The target was mL53, a protein of the large subunit of the vertebrate mitochondrial ribosome. Its binding site spanned helix, strand and loop, mixing hydrophobic side chains with several arginines.

Target sequence: MAAPKALINLKAVKEIAVQFCPFLRNVRATREFLARVNVERVRKTNYACVLRTDVRHDGSAPCVTVSFNDDEKLVMKSERLLCEEMLSAVQKLCQQKEPPSDTKK

Starting antibody Fv: VH: QVQLQQSGTELMRPGASVKISCKAFGYTFTLYFMNWMKQRPGQGLDWIGYIFAFNGKNTNNRKFKGKATLTVDRSSSTAYMELSSLTSEDSAVYYCARLGDNYGALAYWGQGTLVTVSA VL: DIVLTQSPTYLAVSLGQRATISCRASESLYYRGNNYLHWYQQKPGQPPKLLIYRASTLASGIPARFSGSGSRTDFTLTINPVETDDVATYYCQQALRLPLTFGSGTKLEIK

Here is the predicted structure of the unmutated complex.
């Protein structure tokens, strides 16, 4: 049985903002990303992380912005990305921003 | 496959309120918008508004402000529309409809709910 | 609000012939390479059924005898050849701006 992909840990993340215009743009990957980060397994890693949606009707391209506690931001123009690419990018930055691990018992 | 099942026919008195339902099957309810339309007998369609099932935020046609209230129950995958202060002008078939996956076309429709307000 | 004007209101066509239904928008529906005009078919007692989206793209499961054309403000739904199953009312709908609006409909009958 294949192991699940690594869990996204939101400890370093302050906010995830999802902006999209579903009537005028292709938002499939953006919608899928929203679903993947809004599951309890992910949310429980940091309940203080704000998950925000901004629904537009102005034709703007979909965009996912991840704001970290160190005030850095990852901005993803999600119309041209696969959901897995976005999840991988977020996971990589979350891992890079964690302090060196003292493996918990 | 995507399916929307609406509640049954309502016969109402003037001044009353009615709440009609649209239960969603075959997709992840919270990821999509639910649109509502009104169609009077033998006439065209009016868009009432939509609600995003993720967070319950809605946008209504100004024409229906104060008349129609849109809500969702995420646990039952059901959207609701409540019509208040009913008059004979509210007698119509009401539809819920969901967008397709791309570019905003209304690809999936409920079967409609007839509301009749007695004179 | 964008007004959609359909013509004709009623259309009678012989079996096997071409039916042409017009929809004119009060402002352009063109944005970034697409026209946000959709066509629906509605039979009595049934909900509307999506036929064509973005002016010319055939929806899944719709026969190829339906086609859409036009751009900006002037759009056409063509049914060729017309079959008995096509007796219905046809609506255009724009999705470029809120509120979403529909045309008044064209009833197609077989003469």

Numbering is sequential along each chain and follows no antibody scheme. At the start, the heavy chain reached from the target's helical Arg28 and Arg31 across strand residues Thr53 and Val55 to the Pro22–Arg25 loop, while the light chain met target Leu24, His57 and Gly59. None of these antibodies was made or assayed; all structures and outcomes were computed.

The first candidate combined heavy-chain D101Y and Y103L, and predicted binding dropped sharply. In CDR-H3, Asp101 had formed a salt bridge with target Arg28, and Tyr103 had rested against target Leu24 and Arg25. The variant could not be placed reliably on the target, perhaps because it lost a complementary charge and a broad aromatic surface together.

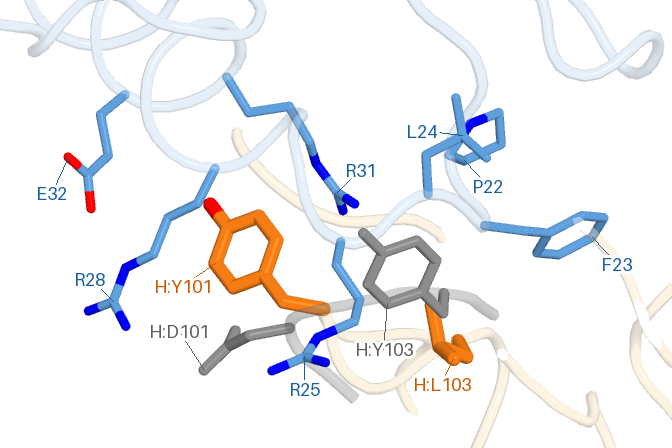
Heavy-chain D101Y and Y103L near target Leu24, Arg25 and Arg28, with old side chains gray, new ones orange and target residues blue. Dashes in these pictures mark polar contacts in a single prediction; only those that persist from model to model count as bonds in the text.

With heavy-chain Y50N and light-chain L100A, the binder was expected to grip more loosely than the incumbent, still the starting design. Tyr50 had pressed against target Phe23, which Asn50 only grazed, and Ala100 lost the leucine's faint contact there. Light-chain Ala95 now met Phe23, but apparently could not make up for two smaller side chains.

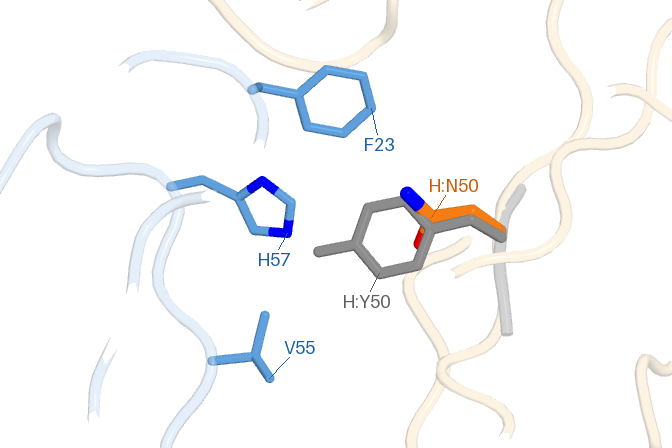
Heavy-chain Y50N beside target Phe23, Val55 and His57.

After heavy-chain N55R and Y103R with light-chain L100R, modelled binding deteriorated severely. Asn55 had hydrogen-bonded to target Thr53, while the other two residues had bordered the target's Phe23 loop. No dependable complex emerged; three added positive charges plausibly suited this arginine-bearing site poorly.

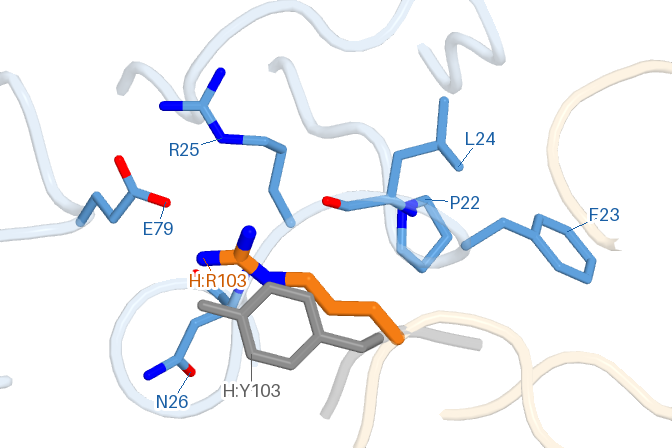
Heavy-chain Y103R, overlaid on the incumbent's pose, near target Leu24, Arg25 and Asn26.

The variant with heavy-chain F33P and light-chain L98F showed improved predicted binding and became the incumbent. Phe33 had touched target Pro22 and Val55, whereas Pro33 lay against Pro22 and Phe23. Phe98 kept the leucine's contact with target His57 and also reached Phe23. Nearby, heavy-chain Asn35 gained target Phe23 and Tyr50 gained target Val55. Fuller enclosure of the Phe23 ring probably helped, though neither mutation was tried alone.

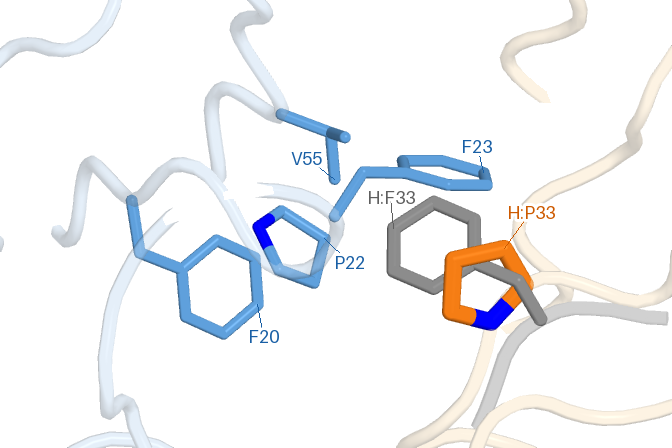
Heavy-chain F33P among target Phe20, Pro22, Phe23 and Val55.

Given heavy-chain F54P and Y103R, computed binding fell steeply. Phe54 had nestled among target Leu34, Asn38, Leu51 and Thr53; proline merely brushed Thr53, and neighbouring heavy-chain Asn55 lost a hydrogen bond to it. Arg103 reached target Arg25 and Asn26, where the incumbent's tyrosine had only skimmed Pro22. Both the vacated hydrophobic patch and the pairing of like charges may have hurt.

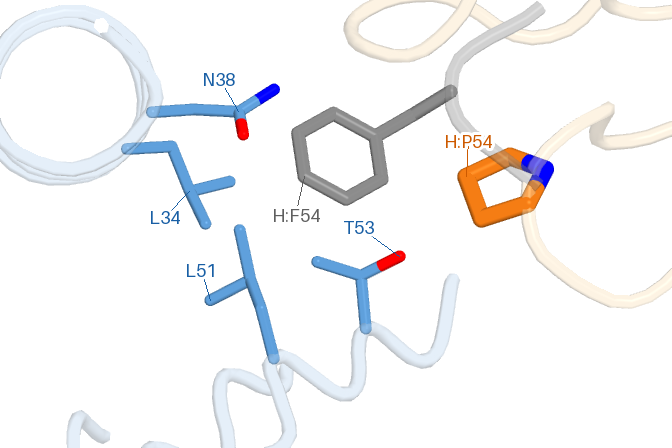
Heavy-chain F54P with target Leu34, Asn38, Leu51 and Thr53.

Once heavy-chain Y32F and light-chain Y31N were made, the binder was predicted to hold more tightly, and both were kept. Phe32 lay against target Arg31 as the tyrosine had, suggesting that the hydroxyl was dispensable. Asn31 gave up the tyrosine's packing and backbone hydrogen bond at target Gly59, while heavy-chain Asn102 gained contact with target Arg28. These contacts did not readily explain the improvement.

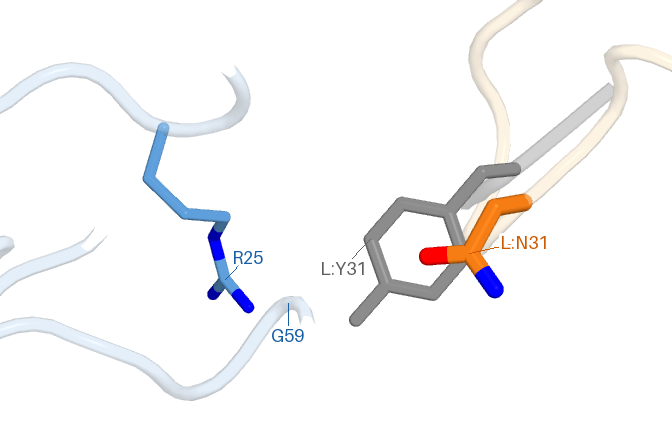
Light-chain Y31N near target Arg25 and Gly59.

Predicted binding after light-chain A95R and R97S deteriorated greatly. The backbone of Ala95 had hydrogen-bonded to target His57, which Arg97 scarcely reached. The candidate had no trustworthy bound structure, so crowding of CDR-L3 by the long Arg95 remained only a possible cause.

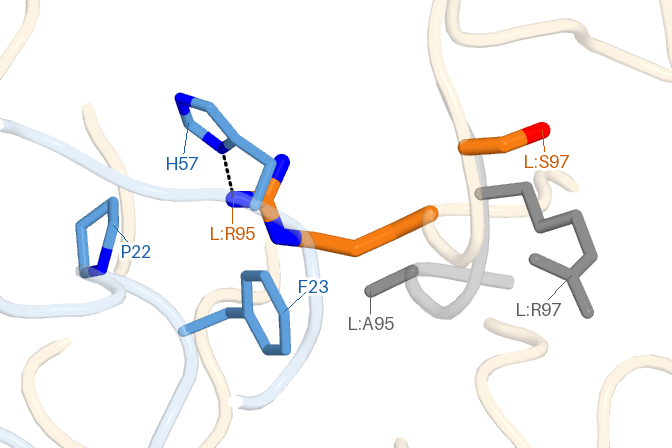
Light-chain A95R and R97S near target Pro22, Phe23 and His57.

The candidate carrying heavy-chain L99V with light-chain N31F and A95S showed reduced binding in the model. Leu99 had covered target Pro22 and Phe23, but the shorter valine retained only Phe23. Phe31 restored contact with target Gly59, and Ser95 preserved the backbone hydrogen bond to target His57. Heavy-chain Asn102 also lost its hold on target Arg28, so thinner CDR-H3 packing may have contributed.

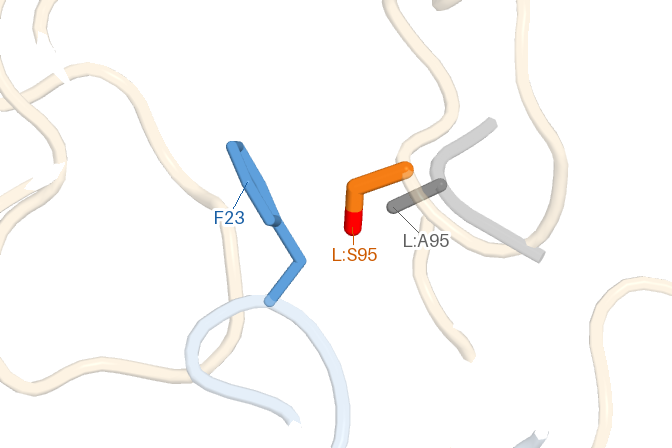
Light-chain A95S beside target Phe23.

Given heavy-chain N102S with the same light-chain N31F and A95S, predicted binding stayed level, and the incumbent stood. The light-chain pair made the same contacts as before. Ser102 only grazed target Arg28, against which the asparagine had rested, but heavy-chain Asp101 gained a salt bridge to that arginine, possibly balancing the loss.

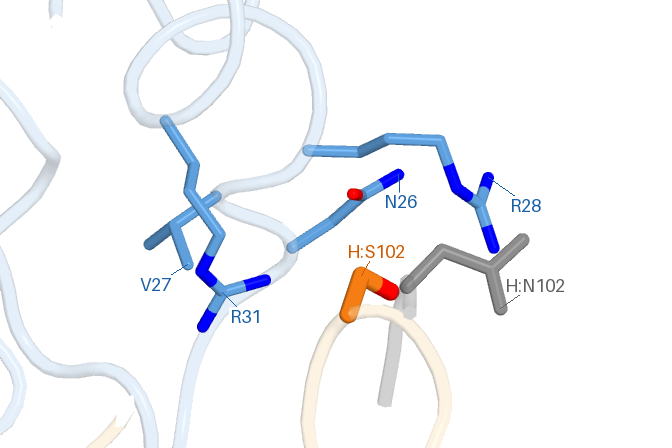
Heavy-chain N102S near target Asn26, Arg28 and Arg31.

With heavy-chain F32D and L99P plus light-chain L96K, the expected grip was far looser than the incumbent's. Asp32 kept the contact with target Arg31 and added a salt bridge, and Lys96 retained the backbone hydrogen bond to target His57. Pro99, however, lost target Pro22 and hardly met Phe23. The new charge pairing apparently could not offset lost hydrophobic contact or a proline's constraint on CDR-H3.

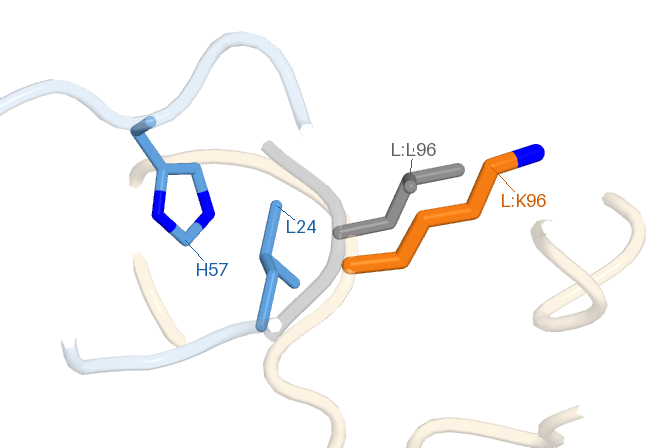
Light-chain L96K with target Leu24 and His57.

After heavy-chain Y50H and G104P, computed binding worsened drastically. Tyr50 had spanned target Phe23 and Val55, and Gly104 had sat at the edge of target Pro22 and Phe23. No reliable placement was found. Histidine offers less hydrophobic surface, and proline forbids many backbone shapes open to glycine, so either could have been responsible.

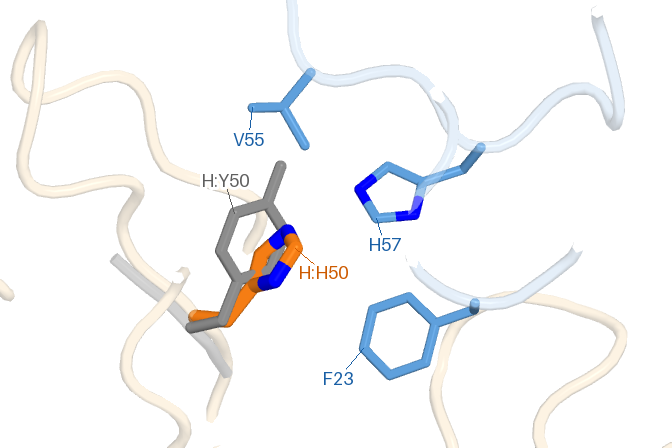
Heavy-chain Y50H beside target Phe23, Val55 and His57.

The heavy-chain Y50R and light-chain R32N variant showed greatly reduced predicted binding. Arg32 had been close to the like-charged target Arg25, but had also hydrogen-bonded to the backbone of target Gly59. The new arrangement was uncertain; any relief from repulsion may have been outweighed by putting a charge where Tyr50 had covered hydrophobic residues.

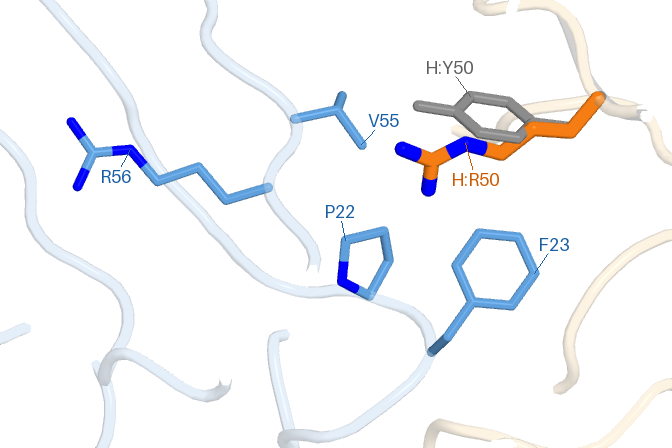
Heavy-chain Y50R, overlaid on the incumbent's pose, near target Phe23, Val55 and Arg56.

Given heavy-chain L99V and A107D with light-chain N31F, modelled binding rose, and this candidate became the incumbent. Val99 again kept target Phe23 but not Pro22, and Phe31 again reached target Gly59. Heavy-chain Asp101 now formed salt bridges with both target Arg28 and Arg31, as Asn102 withdrew from Arg28. Position 107 had no lasting target contact before or after. Since the other two mutations had appeared in a losing candidate, Asp107 may have helped indirectly by shaping CDR-H3, although it was never isolated.

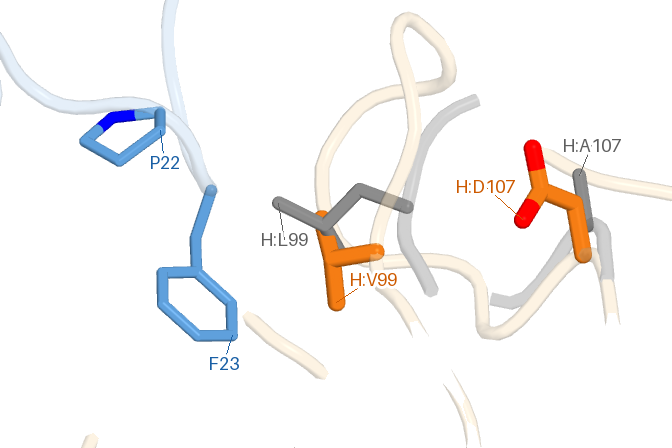
Heavy-chain L99V and A107D with target Pro22 and Phe23.

Once heavy-chain Y50T and V99L and light-chain L96S were made, the binder was predicted to hold far more loosely. Tyr50 and Val99 had both met target Phe23, and the backbone of Leu96 had bonded to target His57. The complex could not be modelled with confidence. Earlier incumbents had tolerated Leu99, which cast more suspicion on the small polar replacements at 50 and 96.

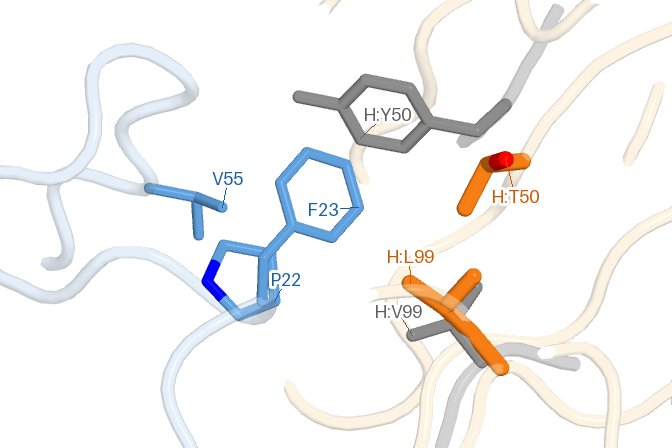
Heavy-chain V99L and Y50T near target Pro22, Phe23 and Val55.

After heavy-chain T30S and light-chain A95S, predicted binding remained comparable, and neither was kept. Position 30 made no persistent target contact with either residue, and position 95 bonded to target His57 through its backbone, which probably explained the tolerance for these small changes.

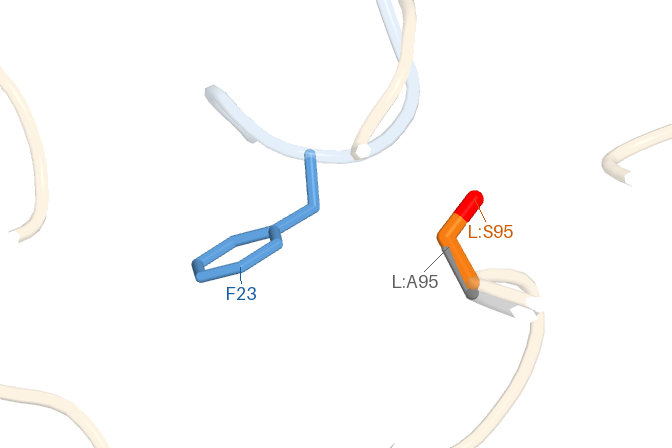
Light-chain A95S next to target Phe23.

The best design carried heavy-chain Y32F, F33P, L99V and A107D, with light-chain Y31F (by way of asparagine) and L98F. It was predicted to bind far better than the starting antibody.

Final sequences: VH: QVQLQQSGTELMRPGASVKISCKAFGYTFTLFPMNWMKQRPGQGLDWIGYIFAFNGKNTNNRKFKGKATLTVDRSSSTAYMELSSLTSEDSAVYYCARVGDNYGALDYWGQGTLVTVSA VL: DIVLTQSPTYLAVSLGQRATISCRASESLYFRGNNYLHWYQQKPGQPPKLLIYRASTLASGIPARFSGSGSRTDFTLTINPVETDDVATYYCQQALRFPLTFGSGTKLEIK

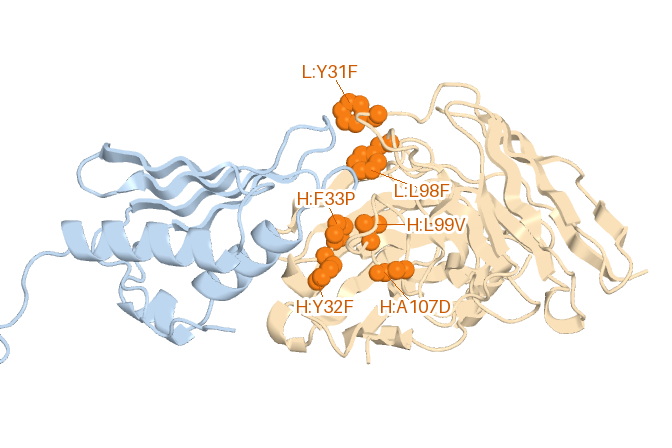
The final complex, with the target pale blue, the binder pale orange and side chains that differ from the start as orange spheres.

Overall, the predictions favored surrounding target Phe23 with rings and compact hydrophobic side chains: heavy-chain Pro33, Tyr50 and Val99, and light-chain Phe98. Aromatic heavy-chain Phe52 and Phe54 covered the target's strands and adjoining helix, with Asn55 hydrogen-bonding to target Thr53. An acidic heavy-chain residue 101 matched target Arg28 and Arg31, and heavy-chain Tyr103 lay over target Leu24 and Arg25. Light-chain positions 95 and 96 held target His57 through their backbone, with alanine or serine acceptable at 95.

The predictions disfavored candidates that replaced heavy-chain Tyr50, added positive charge around the site, or put proline at heavy-chain 54, 99 or 104, though each such change came with other mutations. They favored keeping the hydrophobic cover intact, even over gaining an extra salt bridge.